Designing a minibinder for a bacterial metal-sensitive transcriptional regulator

A phenylalanine juts from a helix of the target, a bacterial metal-sensitive transcriptional regulator, offering its ring to the first and third helices of an 85-residue minibinder. Every structure here is computed, and every outcome reflects a model's assessment of the interface rather than a measurement.

Target sequence: MTTKKALNTAVYTASLADDEQMVALIKRVKRASGQLNAVVRMLEEGRPCPDVVTQMSAVSKAVHTAAFTLIASKLQECLSDPNEHHAEATQQLQKLFLQLA

Starting binder: SDEEIQKKLDAIVKKLIEAFGALIAAILKGDKEKIAEIKEKAEELKEESEEIKKNLPPNPQLIQDQEDAELMSELILKKTDLALQ

Backbone model:
């Protein structure tokens, strides 16, 4: 099922062809989600602002890195196509990258 | 210290993000000289992350950050190789 057209179509989804990479990415996102829940609890408990901001910064970094890794993995899948039809997919990935910036 | 290592890993990841943005632009322009320059930068960053790995404290956040830096550098290197074909 891995035709060149099917590979290019997969670039427009969040899924990755490599199950190990997808599992690692989801684990990273799940860790960020747990850290965000910790921020909520810190706010409810009235924890000091420096502690909360430090934890918020860790969450922001984790989410940003996960999104970048996803985009980078999709670009790699795009460039593996020997027919050079990946220019449109690369432009879409650039657009997604600019949304993160 | 854990704080010093965290700062080094954060800097490596930031530079990898910047290198990836430059790579996308260079691919769109067909600028192979810039792509080769980015490859050299990613190789340097990969070496930095591997050096940190040698004495990485057993801190889960640092371990994950180092693994992410390694993965990101390897992904960038593969893309530069494909783009330079």
């Amino acid at each position: 099922m891995t035709t060149k057209k099917a590979l290019n179509t997969a670039v427009y989804t969040a899924s990755l062809a490599d199950d190990e990479q997808m599992v690692a990415l989801i684990k990273r996102v799940k860790r960020a989600s747990g850290q965000l829940n910790a921020v909520v609890r810190m706010l409810e408990e009235g924890r000091p602002c420096p502690d909360v901001v430090t934890q918020m910064s860790a969450v922001s970094k984790a989410v940003h890195t996960a999104a970048f890794t996803l985009i980078a993995s999709k670009l790699q899948e795009c460039l593996s196509d020997p027919n050079e039809h990946h220019a449109e997919a690369t432009q879409q990935l650039q657009k997604l990258f600019l949304q993160l910036a | 210290s854990d704080e010093e290592i965290q700062k080094k890993l954060d800097a490596i990841v930031k530079k990898l993000i910047e290198a990836f943005g430059a790579l996308i632009a260079a691919i769109l322009k067909g600028d192979k000289e810039k792509i080769a320059e980015i490859k050299e930068k990613a190789e340097e960053l990969k070496e930095e992350s591997e050096e940190i790995k040698k004495n990485l404290p057993p801190n889960p956040q640092l371990i994950q950050d180092q693994e992410d830096a390694e993965l990101m550098s390897e992904l960038i290197l593969k893309k530069t190789d494909l783009a330079l074909q």

That ring is target Phe68, part of a hydrophobic patch with Ile71, Ala72, Leu75, Leu79 and Phe97. Beside the patch, the target presents the positive charges of Arg28, Arg31 and Lys61. Each trial makes a substitution in the best binder so far, the incumbent, and is judged against it.

1. Leucine goes in place of binder Ile17, which rests against target Phe97 from the first helix. The result is a predicted loss, and isoleucine stays. The variant cannot be placed reliably on the target. Since the two side chains are equal in size, the position of the branch may matter.

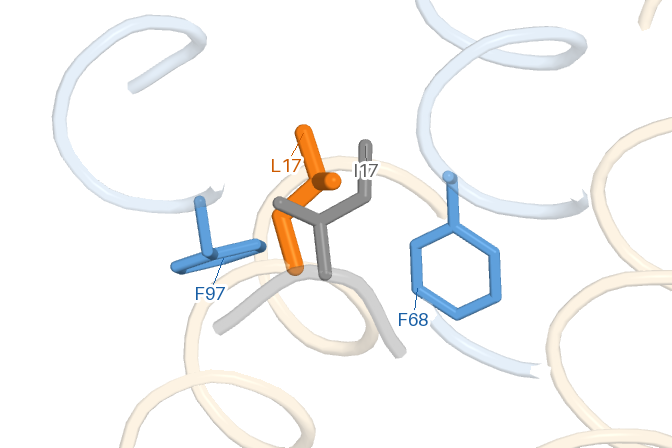
Leucine (new, orange) in place of binder Ile17 (old, gray), with target Phe68 and Phe97 in blue. Only one of the repeated predictions is pictured each time, with dashes for its possible hydrogen bonds; only those that persist from model to model count as bonds in the text.

2. On the third helix, serine stands in place of binder Leu75, which touches target Ala72. This is predicted to weaken binding and is dropped. No dependable arrangement emerges, but a small hydroxyl group is plausibly a poor partner for alanine's methyl group.

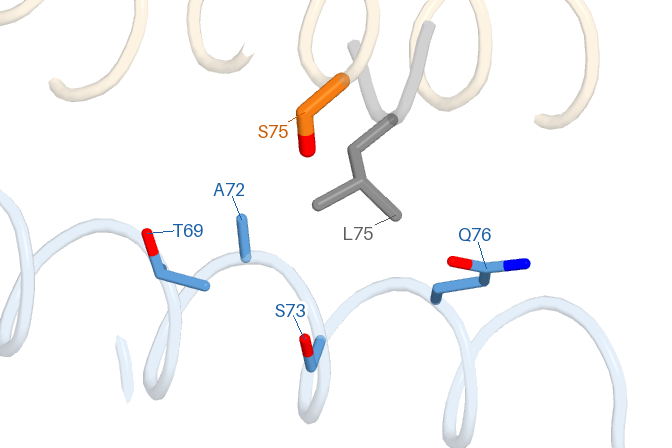
Serine in place of binder Leu75, with target Thr69, Ala72, Ser73 and Gln76.

3. This trial puts tyrosine in place of binder Phe20, whose ring nestles among target Phe68, Ile71, Ala72, Leu75 and Phe97. It is predicted to be harmful, so the incumbent stands. The modelled complex is uncertain; perhaps this version of the binder cannot absorb the cost of a hydroxyl among nonpolar neighbours.

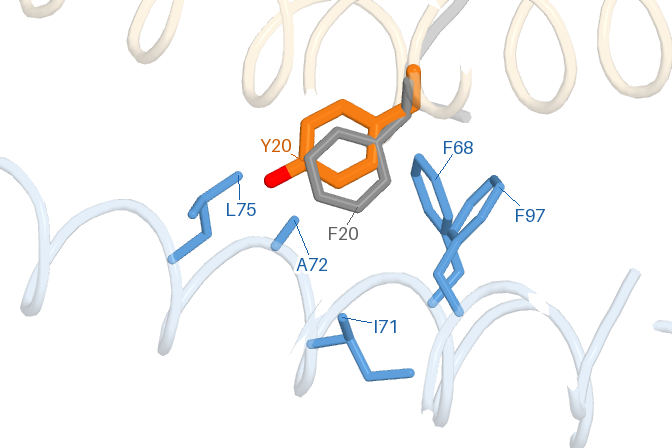
Tyrosine in place of binder Phe20, with target Phe68, Ile71, Ala72, Leu75 and Phe97.

4. Alanine is tried in place of binder Asp10, a first-helix residue that forms a salt bridge with target Lys61. A predicted loss follows, and aspartate remains. There is no trustworthy structure to inspect, though losing the charge pair is a likely cause.

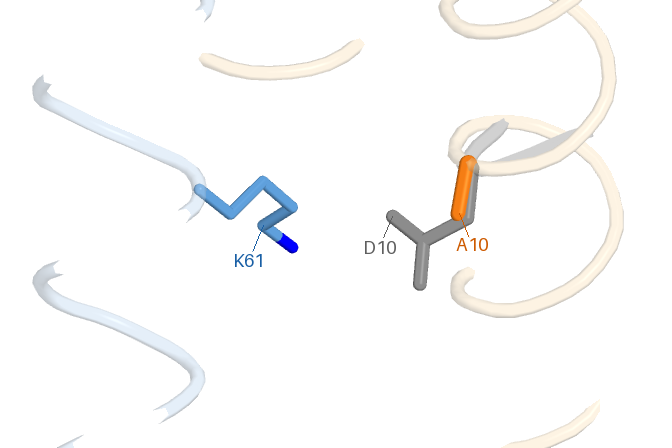
Alanine in place of binder Asp10, overlaid on the earlier design's pose, with target Lys61.

5. Near the start of the third helix, asparagine goes in place of binder Gln61, which grazes target Gln35 and Lys61. This brings a predicted gain and becomes the incumbent. Asn61 only brushes target Thr54 and Ala58, but binder Gln64 gains a hydrogen bond to target Gln35, and binder Leu75 reaches target Thr69. The shorter side chain may let the helix settle more snugly.

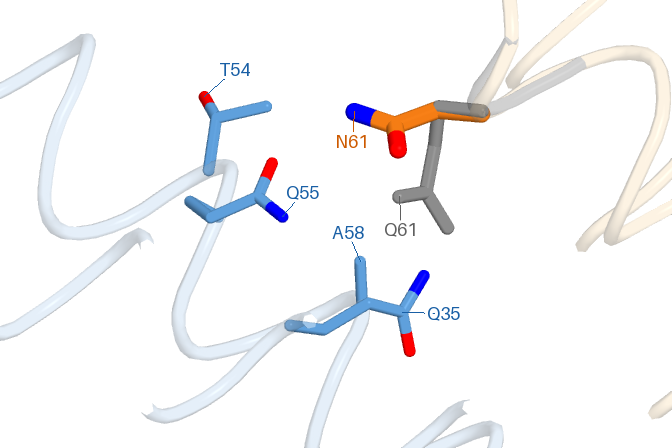
Asparagine in place of binder Gln61, with the old binder overlaid on the new pose beside target Gln35, Thr54, Gln55 and Ala58.

6. Next comes phenylalanine in place of binder Leu71, which leans on target Arg28 from the third helix. Predicted binding is essentially unchanged, and leucine is kept. The ring meets target Ala24, Arg28 and Thr69, while binder Leu75 picks up target Gln21. The contacts do not explain why broader coverage earns nothing.

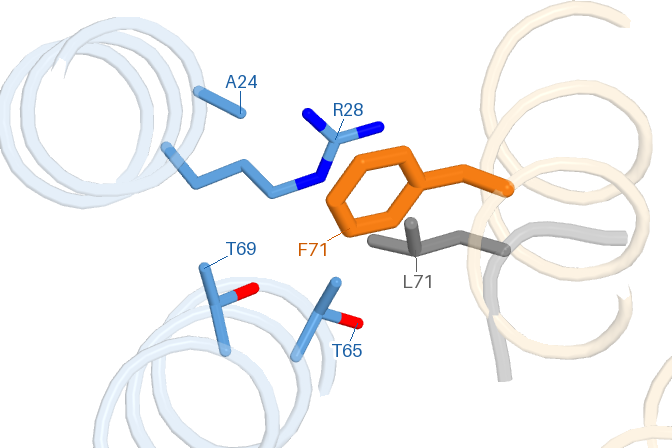
Phenylalanine in place of binder Leu71, with target Ala24, Arg28, Thr65 and Thr69.

7. Toward the end of the third helix, serine goes in place of binder Leu82, which lies against target Gln76 and Leu79. The predicted loss is large, and the substitution is discarded. The binder's position becomes unclear. Serine is probably too small to cover this end of the hydrophobic patch.

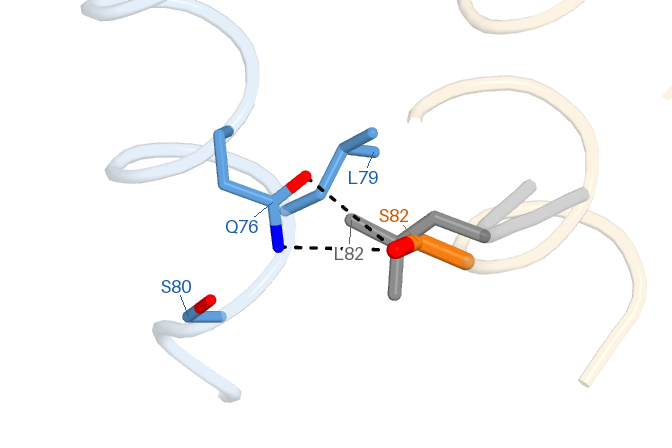
Serine in place of binder Leu82, with target Gln76, Leu79 and Ser80.

8. Early in the first helix, serine is tried in place of binder Gln6, which just skims target Lys61. It is predicted to be harmless, with no gain to carry forward. Ser6 makes no consistent contact with the target, suggesting that the glutamine contributes little.

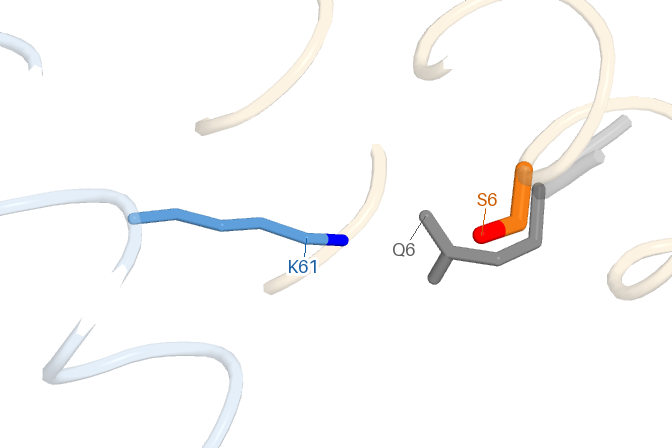
Serine in place of binder Gln6, with target Lys61.

9. Glutamate goes in place of binder Asp10, the salt-bridge partner of target Lys61. This is predicted to weaken binding, so aspartate stays. The complex is too uncertain to read. With alanine also disfavored, the position seems to need both a negative charge and aspartate's shorter reach.

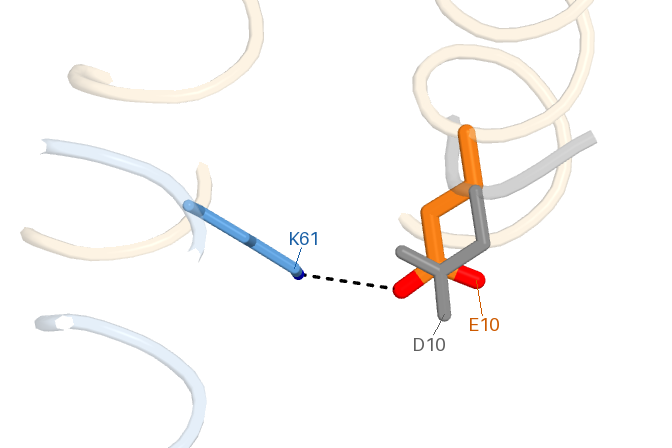
Glutamate in place of binder Asp10, with target Lys61.

10. The third helix receives tryptophan in place of binder Glu67, which in the incumbent forms a salt bridge with target Arg31. A large predicted loss rules it out. No reliable binding geometry is found, and the cause could be the missing charge, the added bulk or both.

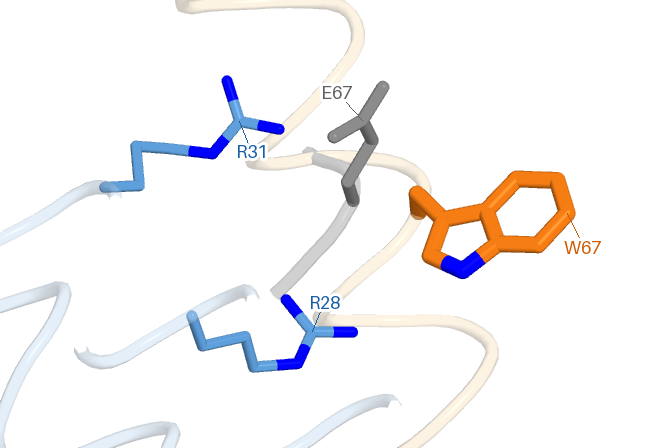
Tryptophan in place of binder Glu67, with target Arg28 and Arg31.

11. Valine stands in place of binder Leu75, which now touches target Phe68, Thr69 and Ala72. The predicted effect is neutral, and the incumbent holds. Valine meets target Gln21, Thr69, Ala72 and Ser73. Elsewhere contacts are traded, with binder Ile17 gaining target Phe68 as binder Phe20 loses it. Given serine's result, nonpolar character may count for more here than exact shape.

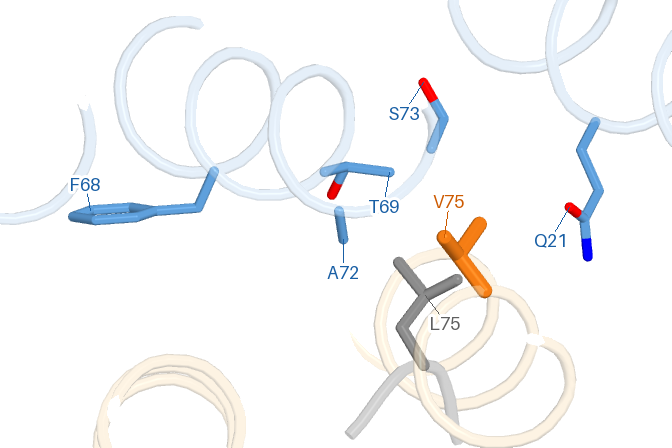
Valine in place of binder Leu75, with target Gln21, Phe68, Thr69, Ala72 and Ser73.

12. Asparagine goes in place of binder Lys79, a third-helix residue that lies against target Ala72 and Gln76 and hydrogen-bonds to the latter. The predicted gain is large, making this the incumbent. Asn79 hydrogen-bonds to the backbone of target Ala72 and Gln76 and fits against target Leu75 and Gln76. Binder Lys78 also reaches target Gln76, although some contacts lapse, including binder Glu67's salt bridge. A compact amide gripping the main chain probably anchors the helix better than a flexible lysine.

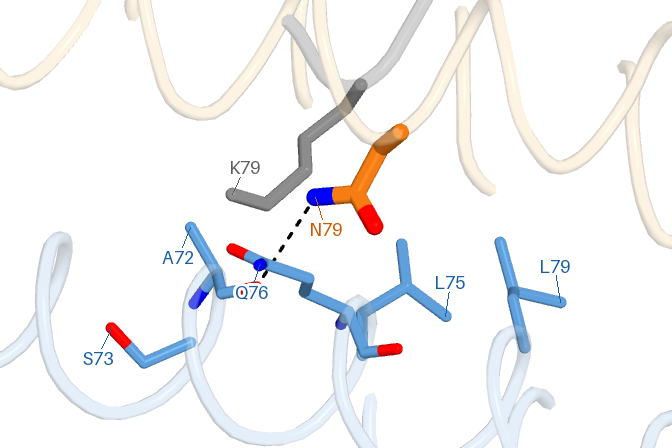
Asparagine in place of binder Lys79, with target Ala72, Leu75, Gln76 and Leu79.

13. This trial puts arginine in place of binder Leu82, the neighbour of target Gln76 and Leu79. Predicted binding stays level, and leucine is retained. Arginine lies along target Leu79 and Ser80, hydrogen-bonding to the serine, and binder Glu67 regains its salt bridge. Its long carbon stem may supply the cover that serine at this position lacks.

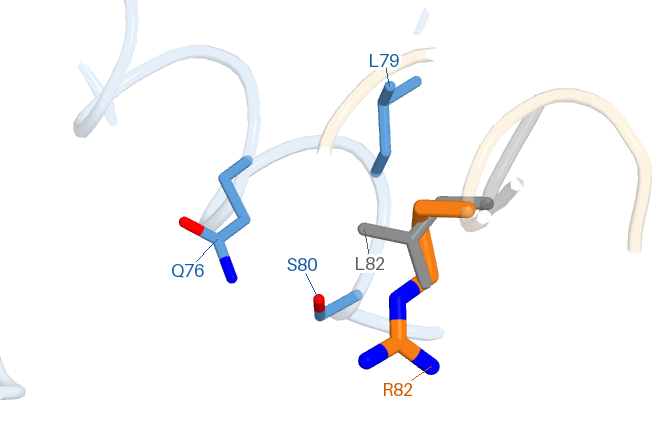
Arginine in place of binder Leu82, with target Gln76, Leu79 and Ser80.

14. On the first helix, threonine goes in place of binder Ile24, which contacts target Gln94 and Phe97. The substitution is predicted to be harmless but is not adopted. Threonine hydrogen-bonds to target Gln94 and gives up Phe97, while binder Leu28 loses touch with that glutamine. The polar bond may roughly repay the lost packing.

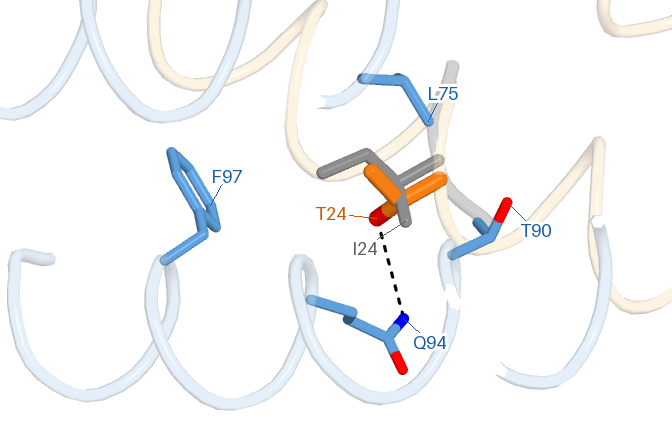
Threonine in place of binder Ile24, with target Leu75, Thr90, Gln94 and Phe97.

15. Glutamine is tried in place of binder Pro60, which sits at the head of the third helix without a lasting target contact. Neither gain nor loss is predicted, so proline stays. The glutamine grazes target Arg31, and binder Met72 picks up target Thr65. This position is probably too peripheral to matter much.

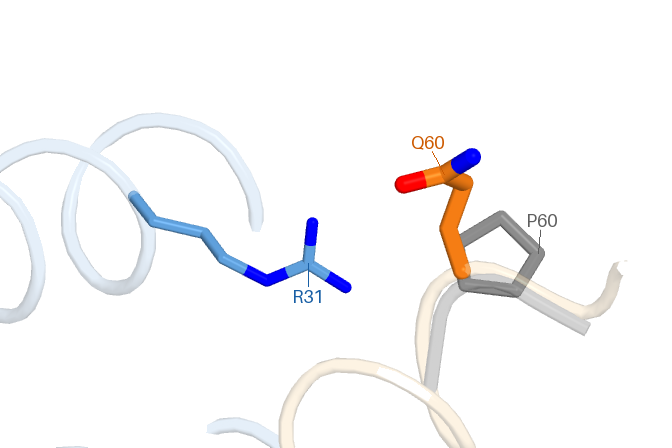
Glutamine in place of binder Pro60, with target Arg31.

16. Midway along the third helix, lysine goes in place of binder Met72, which rests on target Phe68. It is predicted to strengthen binding and joins the incumbent. Lys72 keeps the ring contact and adds a hydrogen bond to target Thr65. Binder Ile27 regains target Leu75, and binder Gln64 hydrogen-bonds to target Gln35 and the backbone of Ala58. Lysine's stem likely does methionine's job while its amine serves the patch's polar border.

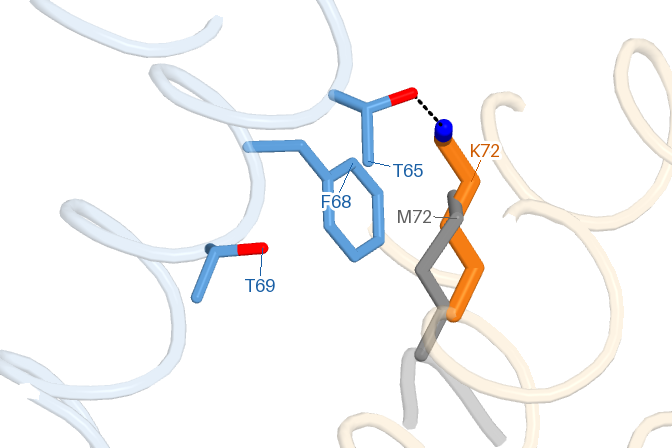
Lysine in place of binder Met72, with target Thr65, Phe68 and Thr69.

17. Tyrosine again stands in place of binder Phe20, still surrounded by target Phe68, Ile71, Ala72, Leu75 and Phe97. Predicted binding is about the same, and phenylalanine remains. Tyrosine holds on to target Phe68, Ala72 and Phe97, while binder Asn79 loses target Gln76 and binder Ile27 loses target Leu75. The substitutions adopted since trial 3 may together help the interface tolerate the hydroxyl.

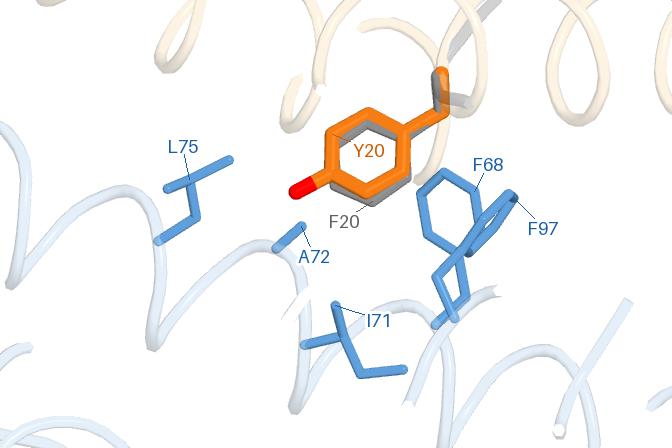
Tyrosine in place of binder Phe20, with target Phe68, Ile71, Ala72, Leu75 and Phe97.

18. Tryptophan goes in place of binder Leu82, which still covers target Gln76 and Leu79. This is predicted to make no real difference, leaving the incumbent as it is. The ring keeps those partners and adds target Ser80, while binder Ile27 slips off target Leu75. Bulk beyond leucine's apparently adds little.

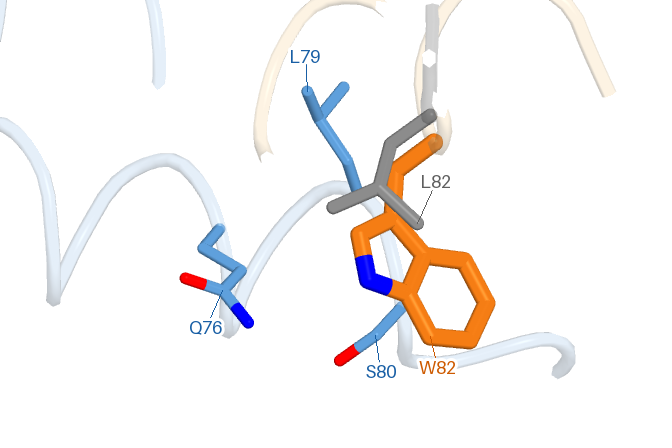
Tryptophan in place of binder Leu82, with target Gln76, Leu79 and Ser80.

The best design overall comes from trial 16 and carries Asn61, Lys72 and Asn79. It shows a large predicted gain over the start, and its interface is modelled with confidence.

Final binder: SDEEIQKKLDAIVKKLIEAFGALIAAILKGDKEKIAEIKEKAEELKEESEEIKKNLPPNPNLIQDQEDAELKSELILKNTDLALQ

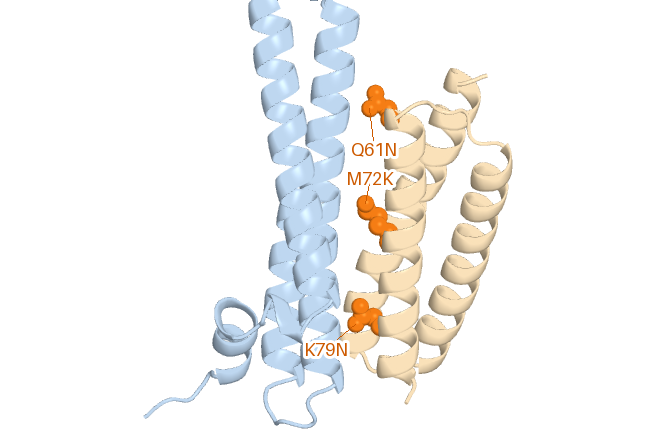
The final complex, with the target pale blue, the binder pale orange and the substituted side chains Asn61, Lys72 and Asn79 as orange spheres.

The predictions favor a binder that covers the target's hydrophobic patch, using Ile17, an aromatic ring at position 20 and Ile27 from its first helix. Phenylalanine is the safer ring, since tolerance of tyrosine depends on the rest of the design. On the third helix, binder position 75 suits a nonpolar leucine or valine, while position 82 accepts leucine, arginine or tryptophan, all with substantial carbon surface.

Around that core, the predictions favor polar side chains of suitable length. Binder Asn79, which bonds to the target's backbone, brings the largest predicted gain. Binder Lys72, spanning target Phe68 and Thr65, is also predicted to be helpful, as is the shorter amide at binder position 61. Acids answer the target's positive charges: binder Asp10 and Asp65 pair with target Lys61, binder Glu67 with target Arg31, and binder Asp68 with target Arg28.

In the binder, the predictions argue against serine at 75 or 82, leucine at 17, tryptophan at 67, and alanine or even the like-charged glutamate at 10.